A protein surface that sets exposed hydrophobic side chains beside polar and charged ones poses a double problem: a binder must cover the greasy part closely while replacing the hydrogen bonds it takes from water. Here that surface was a largely helical site on an HTH araC/xylS-type domain-containing protein from Oscillospiraceae, and the binder was a nanobody. All structures and outcomes were computed, with each verdict resting on a modelled interface and none on an experiment.

Target sequence: MFRKKRGINLSYPMQGFVCFSCLTYDAQPKTVKNKINKLCDEIGGEFRDALFEFVTTEKTVTEISLKHYVSETKLYNMRKKFYESWRM

Starting nanobody: QVQLVESGGGLVQPGGSLRLSCVDSRSIISLYYNNWYRQAPGKERELVAALTRSGEAFYADSVKGRFTISRDNAKNTVYLQMRDLKPEDTAVYYCNLYNSRTRRSAPWGQGTQVTVSS

Backbone model:
Amino acid sequence: MFRKKRGINLSYPMQGFVCFSCLTYDAQPKTVKNKINKLCDEIGGEFRDALFEFVTTEKTVTEISLKHYVSETKLYNMRKKFYESWRM
Amino acid sequence: QVQLVESGGGLVQPGGSLRLSCVDSRSIISLYYNNWYRQAPGKERELVAALTRSGEAFYADSVKGRFTISRDNAKNTVYLQMRDLKPEDTAVYYCNLYNSRTRRSAPWGQGTQVTVSS
């Protein structure tokens, strides 16, 4: 279930649309897939795989944090930036 | 073998309305994310509307306020109500059932053609 992410400078309807665009990654055209990967690379740096999994799956922040050795706070901050950068 | 079947497309004048339907006798649609995509000539397929399993809807900016996605669980049918149609809405529309756990969608149907022209 999608829930509004507090503190993100992006409208709730657009947060939802971005969320579903990423969750349905395998169904997206090449242009959208490239955008997702580019944003993950630019925002995540060495943690790009953690950010990628966080935005493209329904896994919890805790599961991603434990798997990738990235703090939950950093994951939330990277996702915030990902969402705010979508229209760029 | 049963696949997604989209219907309800057609030729309409600008400002007109259409309601698209999507059925799949093999799937319980409420267990999936229910989405509508469209593909205009010469363009990539794009997501236009998404419906959560709990029934919350999200839309591309280009269709917000004009399109409404919904689900009728009793009929196992997903709908896209389109109002105030514009020439740029001309496309083949595809329903999509997406399983986020397996990261797979059901096979794409043939889609339904929507043509908006005077």

Numbering runs sequentially along each chain, not by an antibody scheme. In the starting model, the binder's CDR2 and nearby framework covered target Phe17 and Phe20, while its CDR3 reached target Leu23, Thr24 and Glu58. Each mutant was built on, and compared with, the best design so far, called the baseline. Swaps were always in the binder.

Swapping Phe58 to Trp in CDR2 was predicted to diminish binding sharply. The phenyl ring had nestled among target Phe2, Tyr12, Pro13, Gly16, Phe17 and Phe20, whereas the mutant could not be docked with confidence. The larger indole may not have fitted this hydrophobic patch.

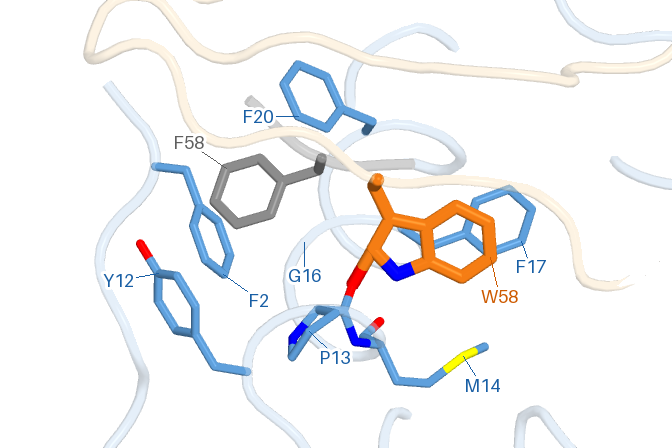
Phe58 to Trp near target Tyr12, Phe17 and Phe20, with the old side chain gray, the new one orange and target residues blue. Dashes in these pictures mark polar contacts in a single prediction; a bond that most other predictions lack is treated as absent in the text.

Ala50 to Gln with Thr52 to Lys, also in CDR2, was predicted to be strongly deleterious. Both small residues had rested on target Phe20, and no reliable complex emerged without them. Long polar side chains probably suited that aromatic surface poorly, though either swap could have been responsible.

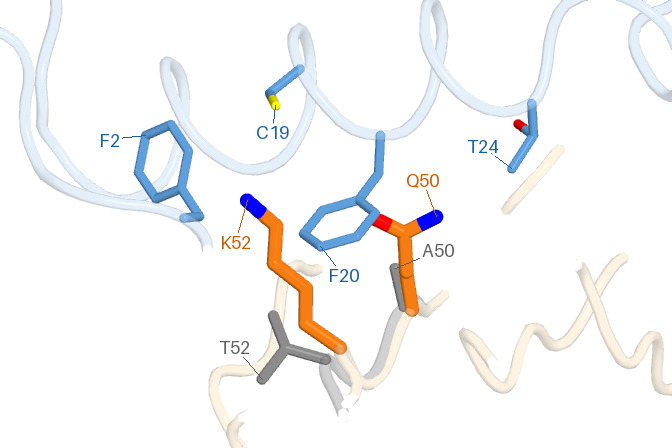
Ala50 to Gln and Thr52 to Lys, laid onto the earlier pose near target Phe20 and Thr24.

For Tyr59 to Val in CDR2 with Tyr98 to Val in CDR3, a large loss of binding was predicted. Tyr59 had only grazed target Phe17, but Tyr98 had lain against target Leu23 and Thr24 and hydrogen-bonded to the Leu23 backbone. The mutant's placement was uncertain. Valine's short reach and lack of a side-chain donor made position 98 the likelier, though unproven, cause.

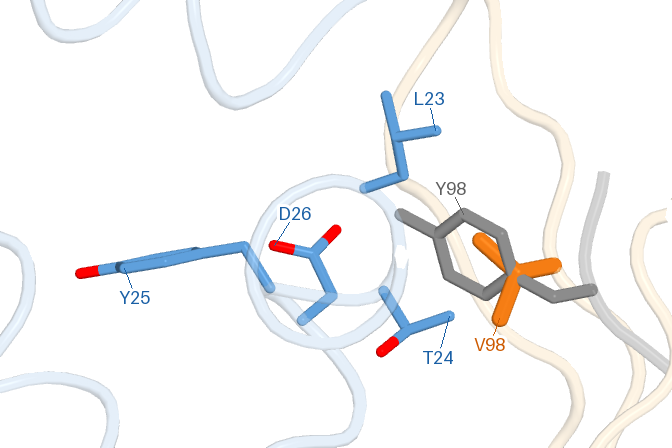
Tyr98 to Val beside target Leu23 and Thr24.

Arg103 to Ser in CDR3 was predicted to boost binding. Arginine had leaned on target Thr57; serine only brushed target Asp26, Thr56 and Thr57, while the binder's Leu47 gained contact with target Ser21. Shedding a long side chain may have let the nanobody settle better. This mutant became the baseline.

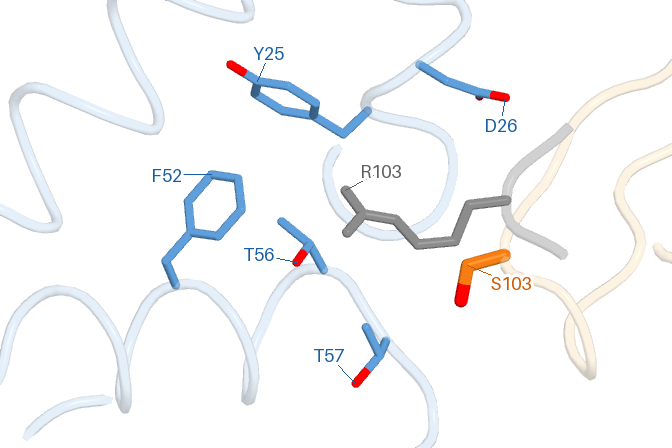
Arg103 to Ser near target Asp26, Thr56 and Thr57.

The pairing of Tyr33 to Thr in CDR1 with Phe58 to Tyr was predicted to be highly deleterious. Tyr33 had touched target Phe20 and hydrogen-bonded to target Glu58, and the binder's Phe58 had occupied the hydrophobic patch. With no dependable model of the mutant complex, lost reach at 33 and an added hydroxyl at 58 both remained possible explanations.

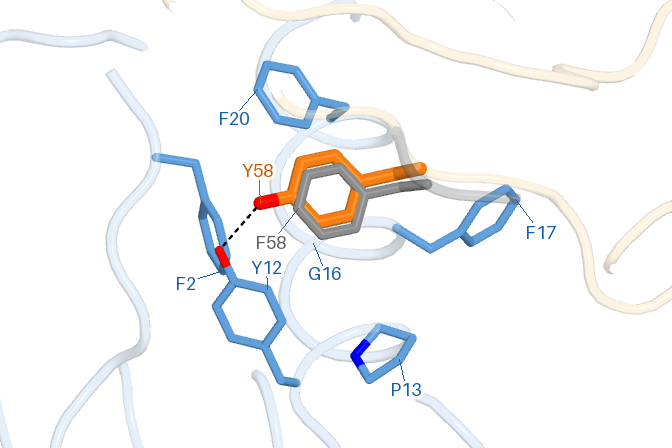
Phe58 to Tyr among target Phe2, Tyr12, Phe17 and Phe20.

Ser100 to Asp in CDR3 was predicted to diminish binding greatly. Serine had hydrogen-bonded to target Glu58, and the mutant found no convincing binding position. Replacing a hydroxyl with a carboxylate probably set two negative charges against each other.

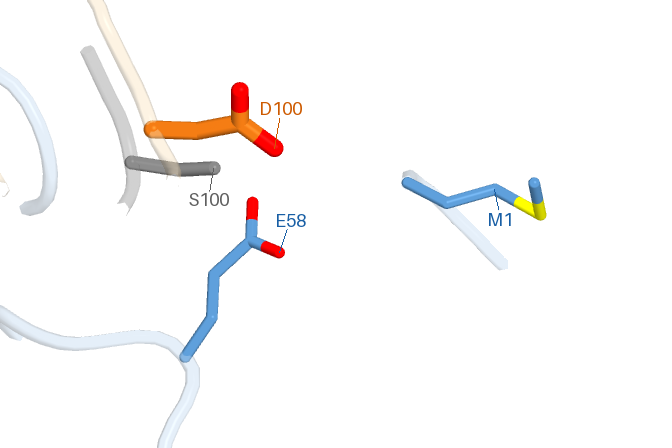
Ser100 to Asp near target Met1 and Glu58.

Changing Tyr33 to Trp was predicted to be deleterious. Tryptophan still met target Phe20 but lost tyrosine's packing and hydrogen bond with target Glu58, against which the binder's Ser100 also stopped packing. Tyrosine apparently served both neighbours, offering a ring to one and a hydroxyl to the other.

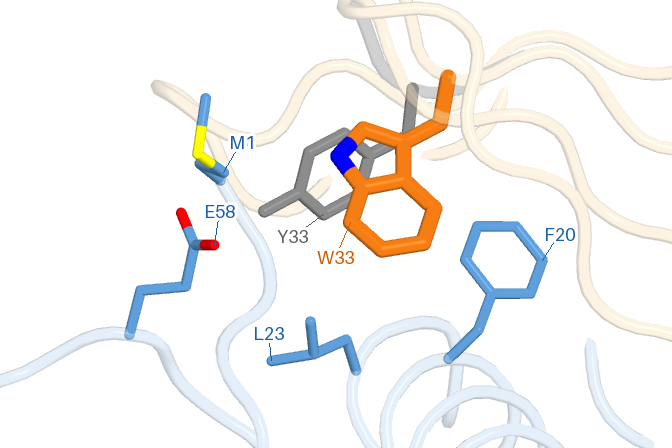
Tyr33 to Trp near target Phe20, Leu23 and Glu58.

With Ser100 to Lys, predicted binding fell steeply. Lysine traded serine's hydrogen bond for a salt bridge to target Glu58, while the binder's framework Glu44 lost its hydrogen bond to the backbone of target Lys30. Complementary charge was not enough, perhaps because the longer side chain shifted the binder.

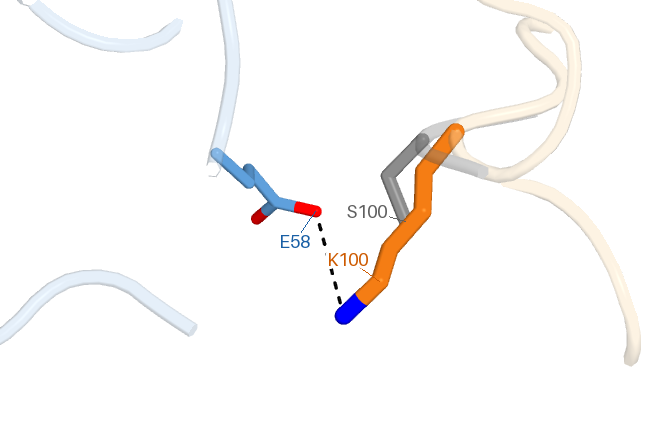
Ser100 to Lys beside target Glu58.

Phe58 to Arg was predicted to be severely deleterious. The ring's contacts with target Phe2, Tyr12, Pro13, Gly16 and Phe17 gave way to an unresolved binding mode. A flexible, charged side chain was presumably a poor match for so nonpolar a surface.

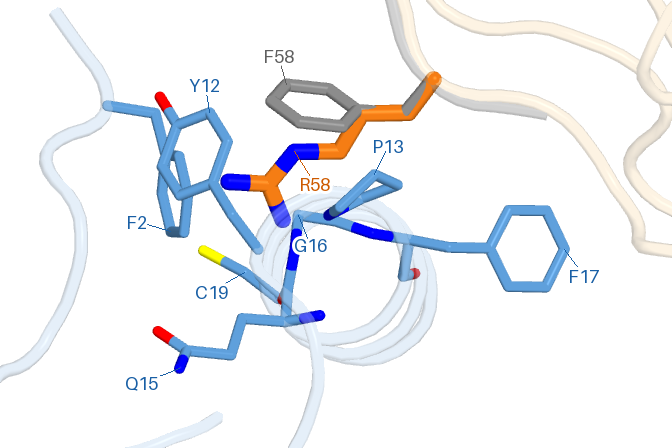
Phe58 to Arg, laid onto the earlier pose near target Phe2, Tyr12 and Phe17.

Together, Ala57 to Gly in CDR2 and Tyr98 to Trp were predicted to boost binding greatly. Neither residue at 57 made lasting contact with the target. Trp98 kept the hydrogen bond to the target's Leu23 backbone and the packing on Leu23 and Thr24, and also reached target Glu58, although the binder's Phe58 lost contact with target Phe17. A broader ring that still carried a donor plausibly helped, but glycine's share was not separated. Both swaps entered the baseline.

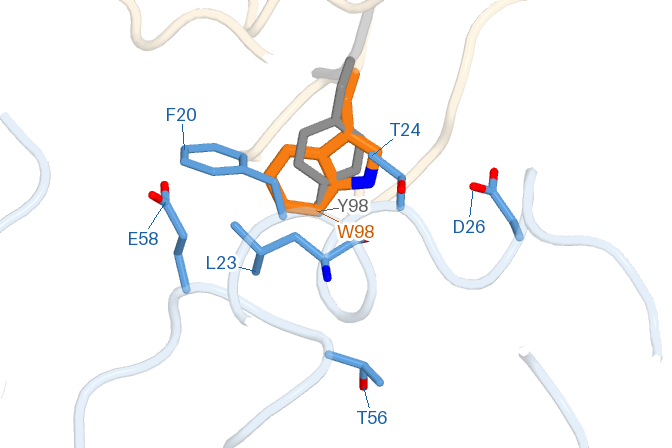
Tyr98 to Trp near target Leu23, Thr24 and Glu58.

Leu31 to Thr in CDR1 was predicted to diminish binding. Neither side chain consistently touched the target, yet the binder's Trp98 lost contact with target Glu58, suggesting an indirect effect through loop shape.

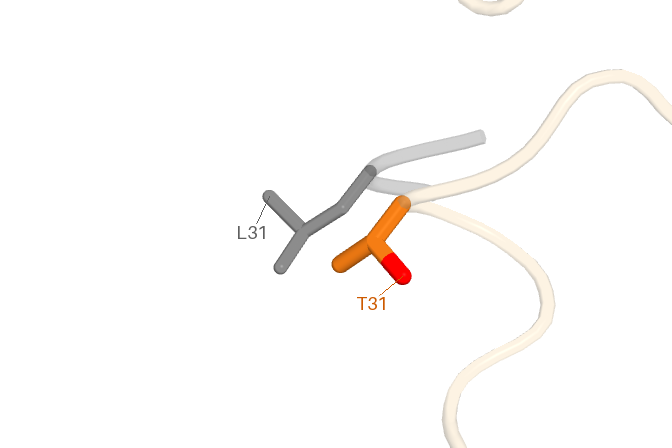
Leu31 to Thr, with no target residue close enough to draw.

The prediction for Leu51 to Gly in CDR2 was deleterious. This position stayed clear of the target, and the binder's Phe58 even regained target Phe17. The contacts did not explain the loss; removing leucine may have loosened the nanobody's own packing.

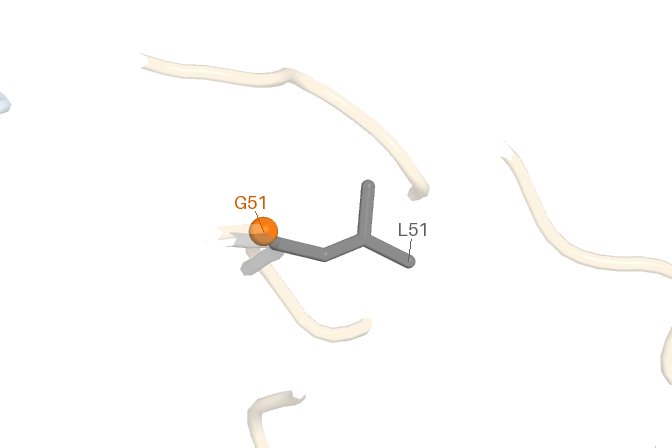
Leu51 to Gly, with no target residue near enough to show.

Ser100 to Pro combined with Ser103 to His was predicted to diminish binding. Histidine packed against target Thr57, which serine had only skimmed, but proline had little of Ser100's contact with target Glu58, and the binder's Trp98 lost that contact too. Proline's constrained backbone or histidine's bulk could have disturbed CDR3.

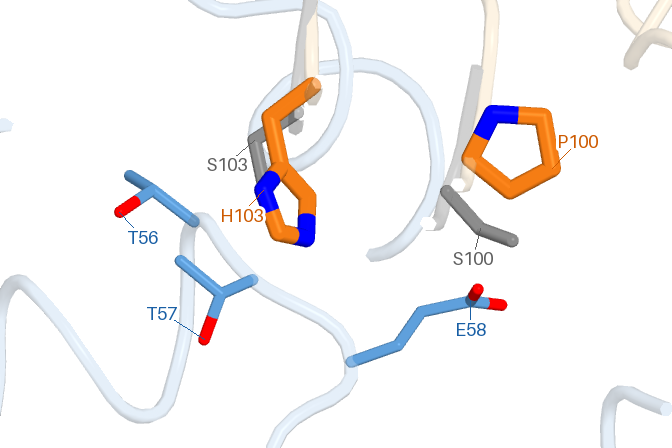
Ser100 to Pro and Ser103 to His near target Thr56, Thr57 and Glu58.

Phe58 to Ile brought a large predicted drop in binding. Phenylalanine had spanned target Phe2, Tyr12, Pro13, Gly16 and Phe20; isoleucine yielded no trustworthy complex. Hydrophobicity alone seemed insufficient, pointing to a need for a flat ring of the right size.

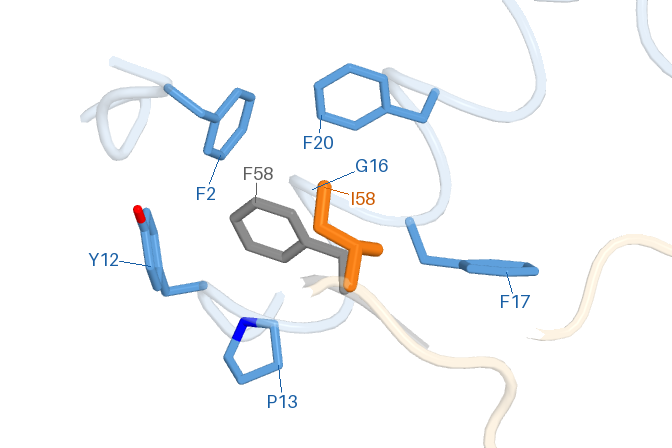
Phe58 to Ile, laid onto the earlier pose near target Tyr12, Phe17 and Phe20.

Reverting Ser103 to Arg was predicted to be strongly deleterious. Where serine had made only glancing contact, arginine hydrogen-bonded to the backbone of target Thr56. However, the binder's Ser105 lost its hydrogen bonds to target Asp26, and its Trp98 left target Glu58. The new bond apparently came at the expense of the loop's overall fit.

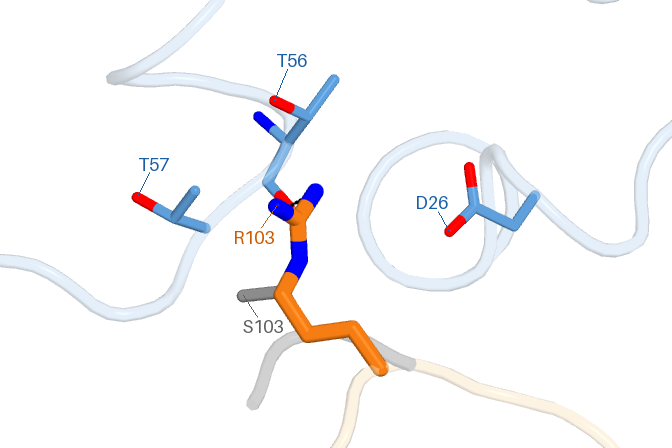
Ser103 to Arg near target Asp26, Thr56 and Thr57.

Ser54 to Asp in CDR2 with Ser103 to Asn was predicted to diminish binding substantially. Before and after, position 54 just brushed target Met1, and position 103 did the same to target Asp26, Thr56 and Thr57. These contacts offered no explanation, and neither swap could be singled out.

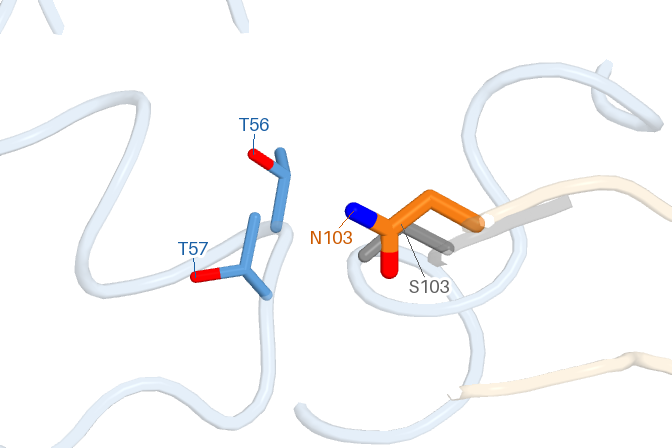
Ser103 to Asn near target Thr56 and Thr57.

Trp98 to Phe was predicted to be deleterious. Phenylalanine still covered target Leu23 and Thr24 but lost the hydrogen bond to the Leu23 backbone and the contact with target Glu58. This lone swap suggested that the indole's NH, its breadth or both mattered.

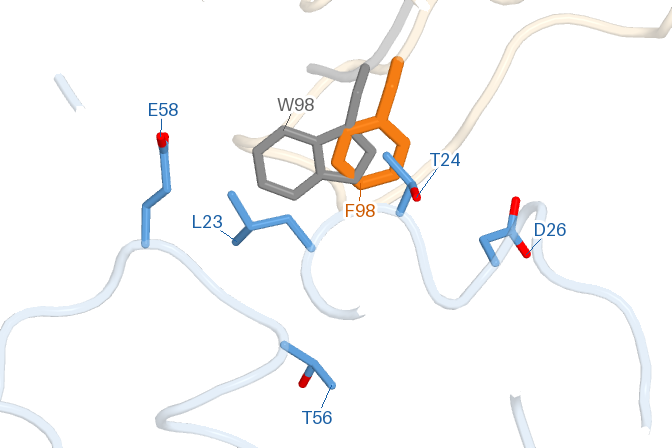
Trp98 to Phe near target Leu23, Thr24 and Glu58.

Asn34 to Pro in CDR1 was predicted to be beneficial. Neither residue engaged the target steadily, but in the binder's framework Tyr37 gained packing on target Ala27 and Gln28, and Leu47 on target Phe20. Meanwhile, binder Glu44 lost its bond to the target's Lys30 backbone, and binder Ser100 its packing on target Glu58. Proline may have adjusted the backbone and reseated the framework. The swap joined the baseline.

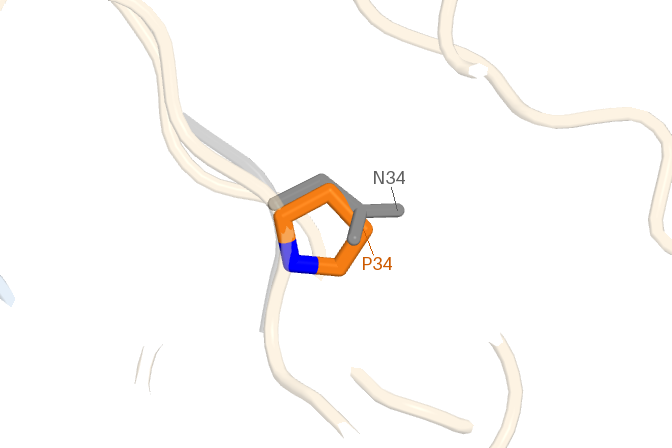
Asn34 to Pro, with no target residue within drawing range.

Asn35 to Arg in CDR1 with Leu51 to Arg was predicted to diminish binding severely. The original residues had lightly touched target Thr24 and Phe20, respectively, and the mutant could not be placed reliably. Either bulky cation might have crowded the interface or disrupted the fold.

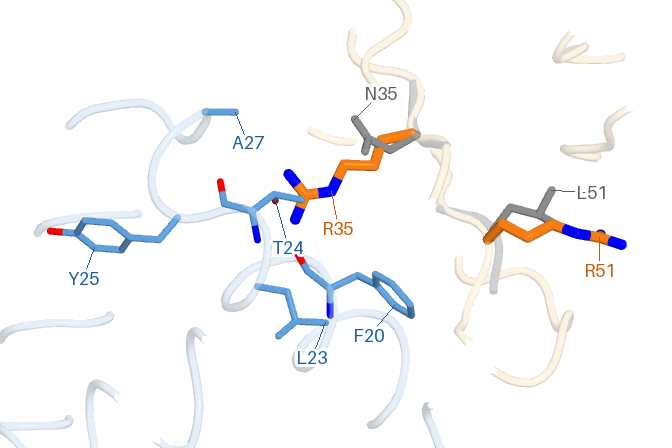
Asn35 to Arg and Leu51 to Arg, laid onto the earlier pose near target Phe20, Leu23 and Thr24.

The best design carried Asn34 to Pro, Ala57 to Gly, Tyr98 to Trp and Arg103 to Ser. Its interface was modelled confidently, and it was predicted to bind far better than the starting nanobody.

Final nanobody: QVQLVESGGGLVQPGGSLRLSCVDSRSIISLYYPNWYRQAPGKERELVAALTRSGEGFYADSVKGRFTISRDNAKNTVYLQMRDLKPEDTAVYYCNLWNSRTSRSAPWGQGTQVTVSS

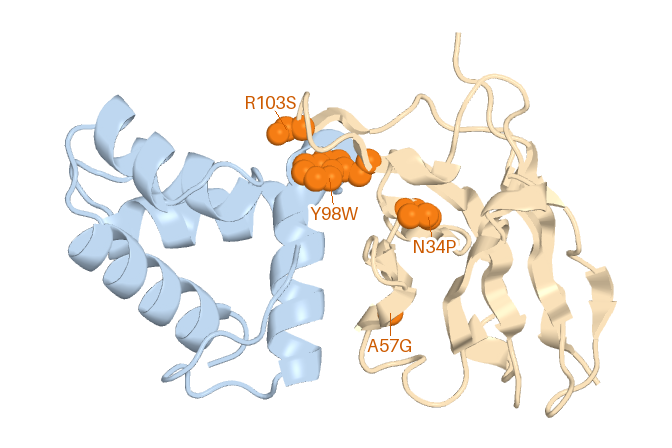
The final complex, with the target pale blue, the binder pale orange and side chains that differ from the start as orange spheres.

For this target, the predictions favored phenylalanine at binder position 58, on the patch around target Tyr12 and Phe20, with small residues at 50 and 52 alongside. They favored aromatic hydrogen-bond donors at two positions: Tyr33 between target Phe20 and Glu58, and Trp98 at the target's Leu23 backbone. Serine was preferred at 100, beside target Glu58, and at 103. Away from direct contact, Leu31, Leu51 and Pro34 were favored. The binder's Tyr37, Glu44, Leu47, Glu56, Asp61, Arg104 and Ser105 also supported the modelled interface but were never varied. The swaps to avoid, by these predictions, were resizing or charging the side chain at 58, placing either charge at 100, restoring arginine at 103, and removing the tyrosine hydroxyl at 33 or the donor at 98.